Interface mutations in an antibody Fv directed at a BrnT family toxin

Target, a gammaproteobacterial BrnT family toxin (possibly a single domain): MNYEWDEKKRAANLEKHGLDFLSAIEVLESAELLVVRDNRKDYGEERLIAYGCLNNRVYVVVYVQRRPKVVRLISFRKANRREVMFYETALSRGT

Starting Fv: VH: EVKLEESGGGLVQPGGSMKLSCAASGFNFSDQSMDWVRQSPEKGLEWVAEILSKTRGYAIHYAESVKGRFTVSRDDSKSSVYLQMNSLRAEDTGIYYCSGPSYKYWGQGTLVTVSA VL: QVVLTQSPGIMSASPGEKVTITCSASSSVALMYWFQQKPGTSPKLWIYSTSKLASGVPARFRGSGSGTSYSLTISRMEAEDAATYYCQQASFNSATFGGGTKLEIK

Predicted structure:
Amino acid sequence: MNYEWDEKKRAANLEKHGLDFLSAIEVLESAELLVVRDNRKDYGEERLIAYGCLNNRVYVVVYVQRRPKVVRLISFRKANRREVMFYETALSRGT
Amino acid sequence: EVKLEESGGGLVQPGGSMKLSCAASGFNFSDQSMDWVRQSPEKGLEWVAEILSKTRGYAIHYAESVKGRFTVSRDDSKSSVYLQMNSLRAEDTGIYYCSGPSYKYWGQGTLVTVSA
Amino acid sequence: QVVLTQSPGIMSASPGEKVTITCSASSSVALMYWFQQKPGTSPKLWIYSTSKLASGVPARFRGSGSGTSYSLTISRMEAEDAATYYCQQASFNSATFGGGTKLEIK
């Protein structure tokens, strides 16, 4: 998988969340993922939300994938409590 | 002009070995992941393996059906990707394509026939 | 590993007829991709990100679906649309193709 991003968004994400987009790659490639569409984005392109657990912490990666092997990273943060429950419930049902 | 050219296919007996090559030109090869995809009448297109770019540490992934038998490698100085196939089986028979980046370009394929 | 099952395996359509090809996934996938292949040629990316047409693809083609159920639709069959169509999903460390649907013109 090839990854790309906007460097201004990478810097803003690091300032806001304390997390670097480079670490999102490890989550995406190592974790058992739950992936859903971001239906709050109402035009232009398909945004996806990946939930994944790495080192006993659930993370949230927002990205776009136009071509099969190219992912554009949009944001990367820790999951909140509701999102952790959503992730754990979905995995216990065999998704 | 982008060009991908596979070579090294042919007839081989079950249990045998063969090495395929793919020569690339017309794009910055070292920045791109490359895939091997095979095609047979029975299964259609089947993904075989990927090898990622230098900035991705040349990470490698295999289809379960070939894991432990096939080895993918690349040489960026020659703009080439390779597929070493060992312990070949009849079900490995097919046309082998190299493809990338992201399935945008495909070679013509090289035929591999595994038959007694 | 995600298994993609296409239906039908082979079909025929007359010019002007609506065509629907389906792709079922063994587990939920976020996006589906479609490739067209004509005899003696390599596959071409035809529909990306489930519903977006690749460059040069006629507007009569449509992709749709979510979860485990995806489809490619041709609103009005033309002779040039006769080909084999493959669905494909790509995860971060693997890819899977469907078995293909051979579409023939009557």

The target site comprised helical residues I25, L28 and E29, strand residues including Y3, V35, L48, Y63, Q65, R67 and V71, and loop residues including M1, L33, P68 and K69. Numbering is sequential along each chain and follows no antibody scheme. All structures and binding outcomes were computed, not measured. Each candidate was built on and compared with the baseline, the best design up to that point.

The first candidate combined heavy-chain L52F with light-chain F92L. L52 in CDR-H2 had grazed target M1, while F92 in CDR-L3 had nestled among target M1, Y3, L28, E29, L33, Y63 and V71. The variant was predicted to bind far worse and was dropped. No reliable pose emerged. Leucine may have underfilled this largely hydrophobic patch, although the mutations were not separated.

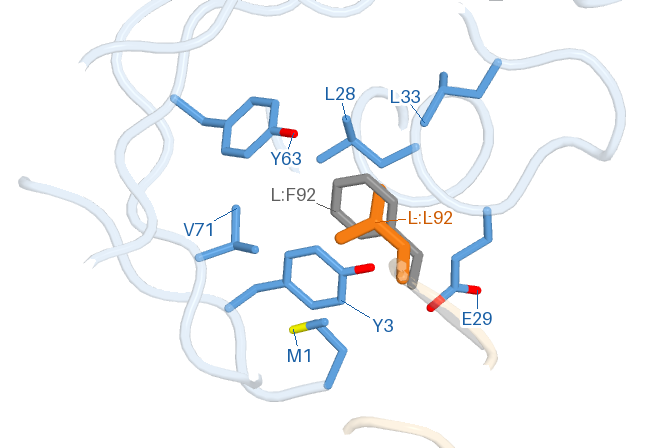
Light-chain F92L near target Y3, L28, L33, Y63 and V71, with the old side chain gray, the new one orange and target residues blue. Only one of the repeated predictions is pictured each time, with dashes for its possible hydrogen bonds; only those that persist from model to model count as bonds in the text.

Light-chain N93L altered a CDR-L3 asparagine that had only brushed target E29. Relative to the baseline, the variant was predicted to bind better, and it was carried forward. L93 rested against E29, which light-chain F92 ceased to contact, and light-chain Y48 gained a hydrogen bond to target R66. Leucine may have covered the aliphatic part of the glutamate more effectively.

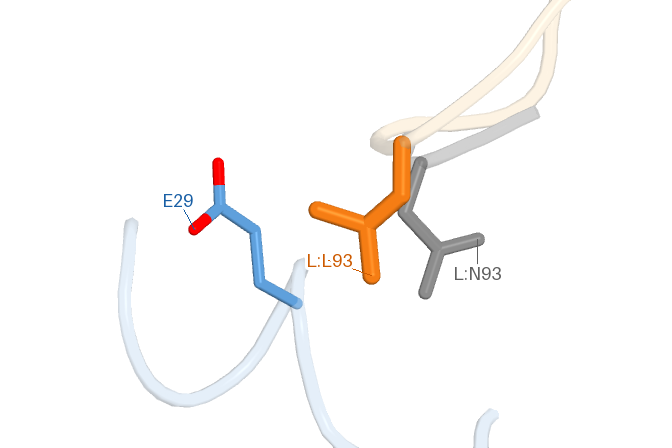
Light-chain N93L beside target E29.

Heavy-chain D35P was paired with light-chain F92D. D35 in CDR-H1 had formed a salt bridge with target K69, and F92 had occupied the hydrophobic patch. Predicted affinity declined steeply, and the complex could not be modelled with confidence. Either mutation could have been responsible: proline removed a partner for the lysine, and aspartate offered charge to a mostly nonpolar surface.

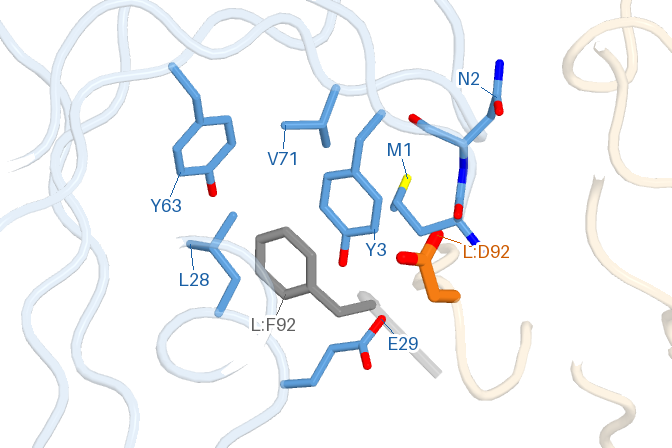
Light-chain F92D, laid onto the earlier design's pose, with target Y3, L28, E29, Y63 and V71.

Heavy-chain L52N/S102D changed the leucine near target M1 and a CDR-H3 serine that had lain against and hydrogen-bonded with target R67 and K69. Binding was expected to rise substantially, and the pair entered the baseline. N52 hydrogen-bonded to the M1 backbone. D102 formed a salt bridge with R67, contacted target P68 and kept the bond to the K69 backbone. Both new polar interactions plausibly helped, outweighing contacts lost by light-chain Y33 and heavy-chain Y103.

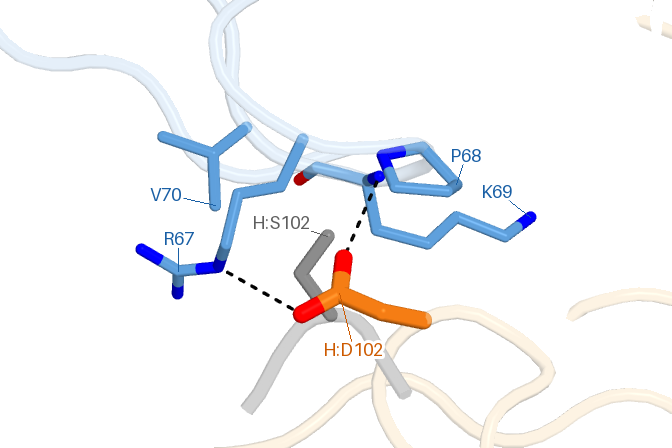
Heavy-chain S102D with target R67, P68, K69 and V70.

In heavy-chain R56I/D102E, the CDR-H2 arginine had bonded to the target M1 backbone, leaned on Y3 and paired with E29, while D102 had engaged target R67 through K69. Introduced into the baseline, these mutations produced a predicted loss in binding. I56 made only nonpolar contacts, with target Y3 and I25. E102 retained the R67 salt bridge and reached V70 but gave up the K69 backbone bond. The forfeited polar interactions probably outweighed those gained elsewhere, including hydrogen bonds to target N2.

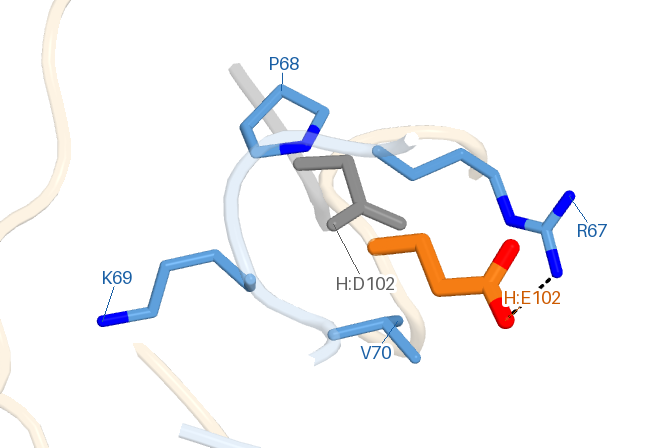
Heavy-chain D102E with target R67, P68, K69 and V70.

Light-chain F92K replaced only the phenylalanine seated among target Y3, L28, L33, Y63 and V71. Modelled binding was severely impaired. K92 left the patch and merely skimmed target S30 and A31. This isolated mutation suggested that the site needed a bulky nonpolar group, consistent with both earlier candidates that lacked F92.

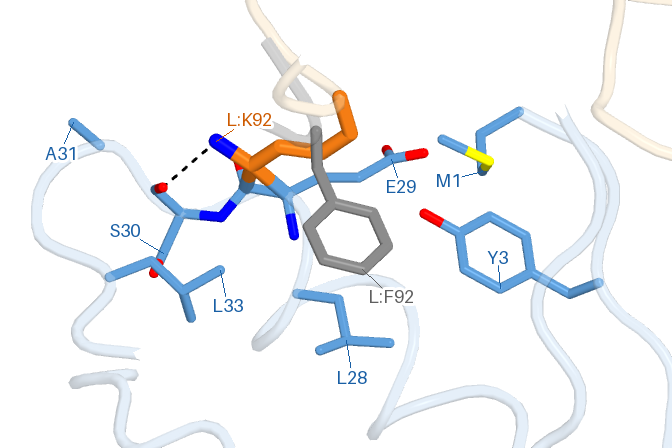
Light-chain F92K with target Y3, L28, E29, S30, A31 and L33.

Light-chain K52G removed a CDR-L2 side chain in marginal contact with target E45 and Q65. The variant was predicted to bind worse and was set aside. G52 had no persistent target contact, and light-chain A30 and Y48 lost touch with target V35 and P68, respectively. Glycine may have loosened the loop or removed a weak attraction to E45, but the contacts did not settle the cause.

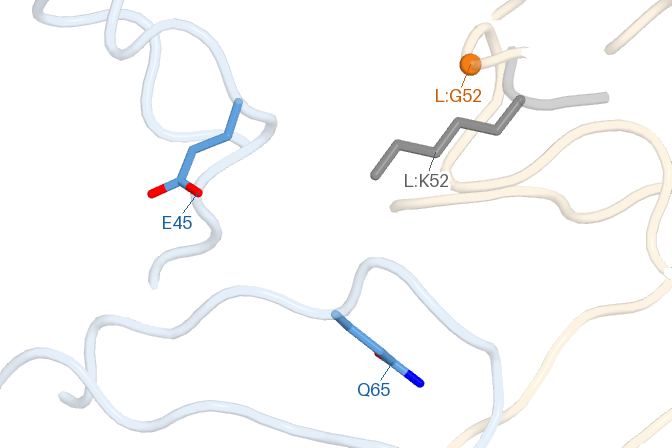
Light-chain K52G near target E45 and Q65.

Heavy-chain Y103E substituted a CDR-H3 tyrosine that had rested against target K69. Compared with the baseline, the variant was expected to bind much worse. E103 still touched K69 but formed no salt bridge, and heavy-chain D102 and R56 lost their hydrogen bonds to the target backbone. The ring may have supported the local geometry, or another acid may have been unwelcome beside D102.

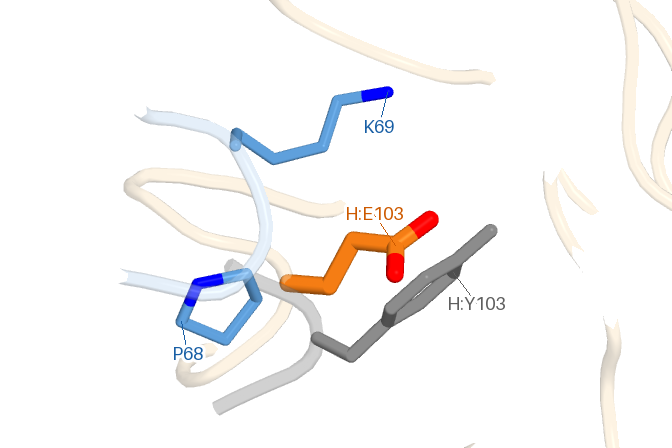
Heavy-chain Y103E with target P68 and K69.

Heavy-chain S33D/D102S changed a CDR-H1 serine at the fringe of target M1 and K69, together with the aspartate paired with target R67. Computed affinity showed a large decline. D33 hydrogen-bonded to the backbone of target M1 and N2, but heavy-chain N52 lost its own M1 bond, and S102 could not maintain the salt bridge. This fitted a preference for an acid at position 102, though S33D may have contributed.

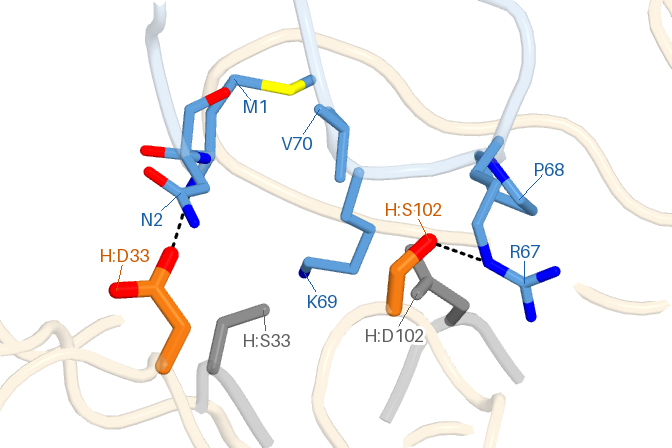
Heavy-chain S33D/D102S with target M1, N2, R67 and K69.

Heavy-chain E50T was combined with light-chain L31R. E50 in CDR-H2 had bonded to the target M1 backbone and paired with K69, and L31 in CDR-L1 had contacted target L48 and Q65. The model expected binding to fall sharply and gave no dependable pose. Loss of the acid, a long cation at a partly nonpolar contact, or both could have accounted for this.

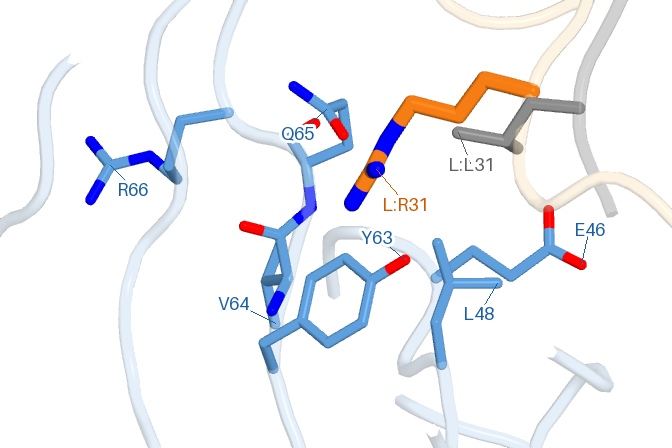
Light-chain L31R, laid onto the earlier design's pose, with target E46, L48, Y63 and Q65.

Heavy-chain E50Q changed that same partner of target M1 and K69 to an amide of similar size. On its own, it produced a large predicted loss in binding. Q50 kept only faint contact with both residues, and heavy-chain R56 also released the M1 backbone. The negative charge therefore appeared to be essential to this position's contribution.

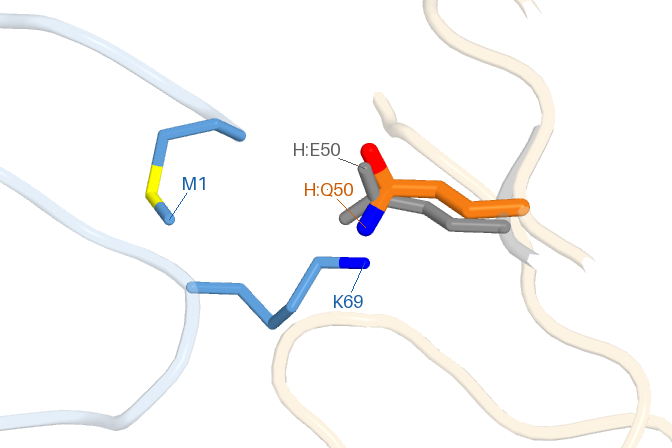
Heavy-chain E50Q with target M1 and K69.

Light-chain L31Y/L93W placed aromatic rings where leucines had met target L48 and Q65 (position 31) and E29 (position 93). Predicted binding was greatly impaired. W93 stayed against E29, but Y31 lost L48 and only grazed target M1, Y63 and Q65. Light-chain backbone bonds to target R37 also disappeared. The added bulk may have shifted the light chain, although neither ring was tried alone.

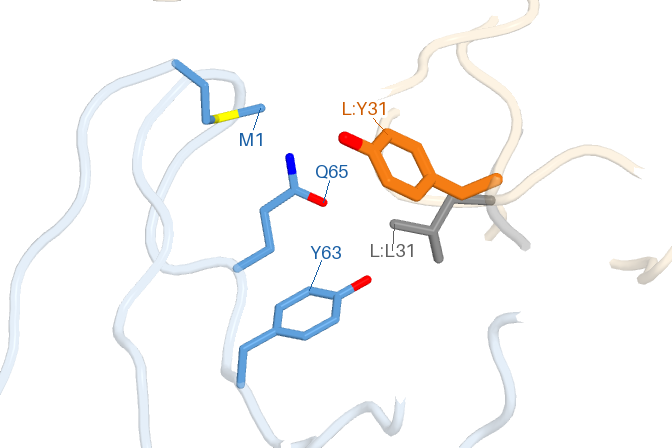
Light-chain L31Y with target M1, Y63 and Q65, the old binder laid onto the new pose.

Heavy-chain Q32H was joined by light-chain L93Y. Q32 in CDR-H1 had lightly touched target N2, and L93 had lain against target E29. The variant showed neither predicted gain nor loss, and the baseline was retained. H32 made no lasting contact, while Y93 preserved the one with E29. Both positions seemed tolerant, unless opposing effects cancelled.

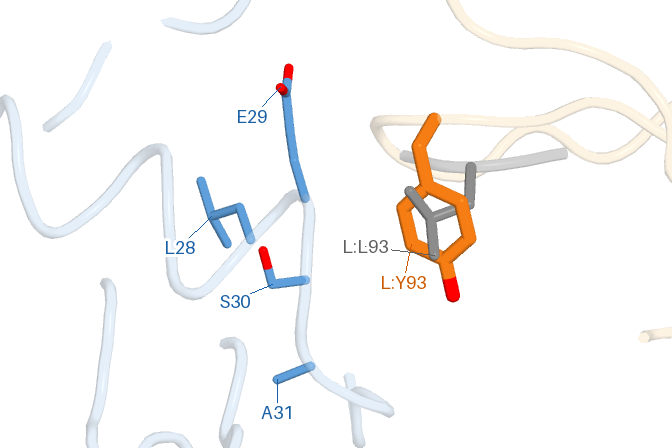
Light-chain L93Y with target L28, E29, S30 and A31.

Light-chain A90L/L93T altered a CDR-L3 alanine that by then lacked stable target contact and the leucine beside target E29. Relative to the baseline, the variant was predicted to bind more tightly, and both mutations were kept. L90 reached target P68 and T93 remained against E29, although light-chain F92 lost contact with target M1 and E29. New nonpolar contact with the proline ring was a plausible explanation, but it was not isolated from L93T.

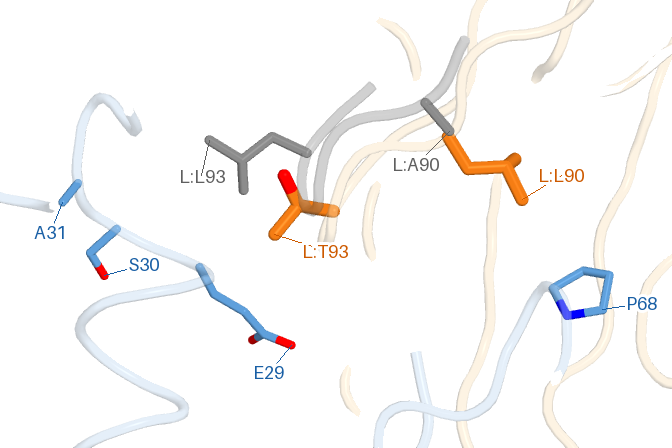
Light-chain A90L/L93T with target E29, S30, A31 and P68.

Heavy-chain E50D/S53V shortened the acid engaging target M1 and K69 and replaced a CDR-H2 serine just within reach of target N2. Predicted affinity declined from the baseline. D50 kept the K69 salt bridge but lost the M1 backbone bond, and V53 remained peripheral. Aspartate was probably too short to serve both partners, though a cost from valine could not be excluded.

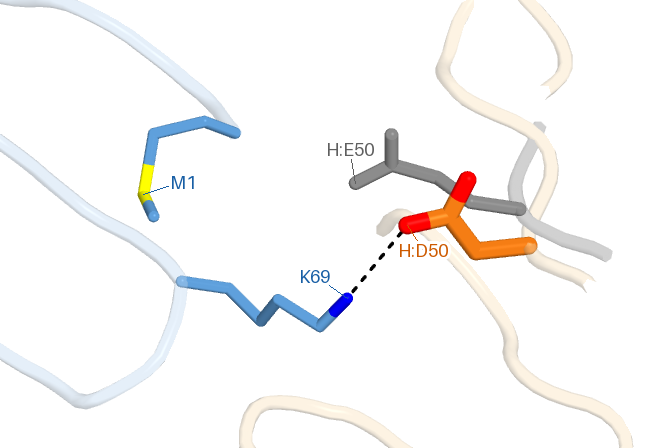
Heavy-chain E50D with target M1 and K69.

The best design carried heavy-chain L52N/S102D and light-chain A90L/N93T. It had a confidently modelled interface and was predicted to bind far better than the starting Fv.

Final Fv: VH: EVKLEESGGGLVQPGGSMKLSCAASGFNFSDQSMDWVRQSPEKGLEWVAEINSKTRGYAIHYAESVKGRFTVSRDDSKSSVYLQMNSLRAEDTGIYYCSGPDYKYWGQGTLVTVSA VL: QVVLTQSPGIMSASPGEKVTITCSASSSVALMYWFQQKPGTSPKLWIYSTSKLASGVPARFRGSGSGTSYSLTISRMEAEDAATYYCQQLSFTSATFGGGTKLEIK

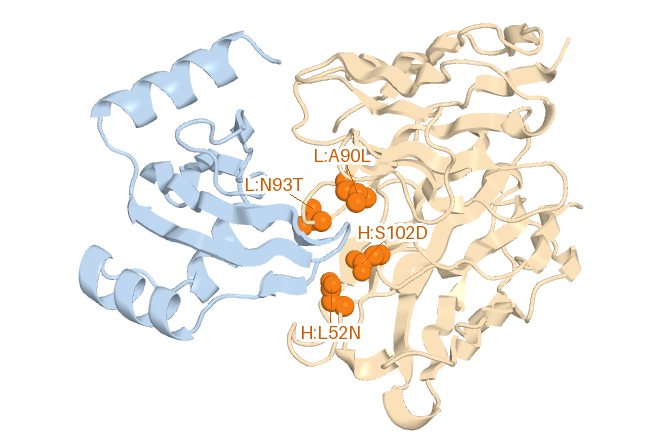
The final complex, with the target pale blue, the binder pale orange and side chains differing from the start as orange spheres.

Overall, the predictions favored a hydrophobic anchor alongside precisely placed charges. Light-chain F92 covered the target patch of Y3, L28, L33, Y63 and V71, with light-chain leucines at 31 and 90 meeting target L48 and P68. Target K69 was best served by heavy-chain D35, E50 and the ring of Y103, and target R67 by heavy-chain D102. Heavy-chain E50, N52 and R56 bonded to the target M1 backbone, with R56 also pairing with target E29. Light-chain position 93 accommodated several uncharged side chains. The clearest changes to avoid were lysine at light-chain 92, a neutral amide at heavy-chain 50, glutamate at heavy-chain 103 and, less severely, glycine at light-chain 52. Paired mutations also argued, less directly, against resizing the acids at heavy-chain 50 and 102 or enlarging light-chain L31.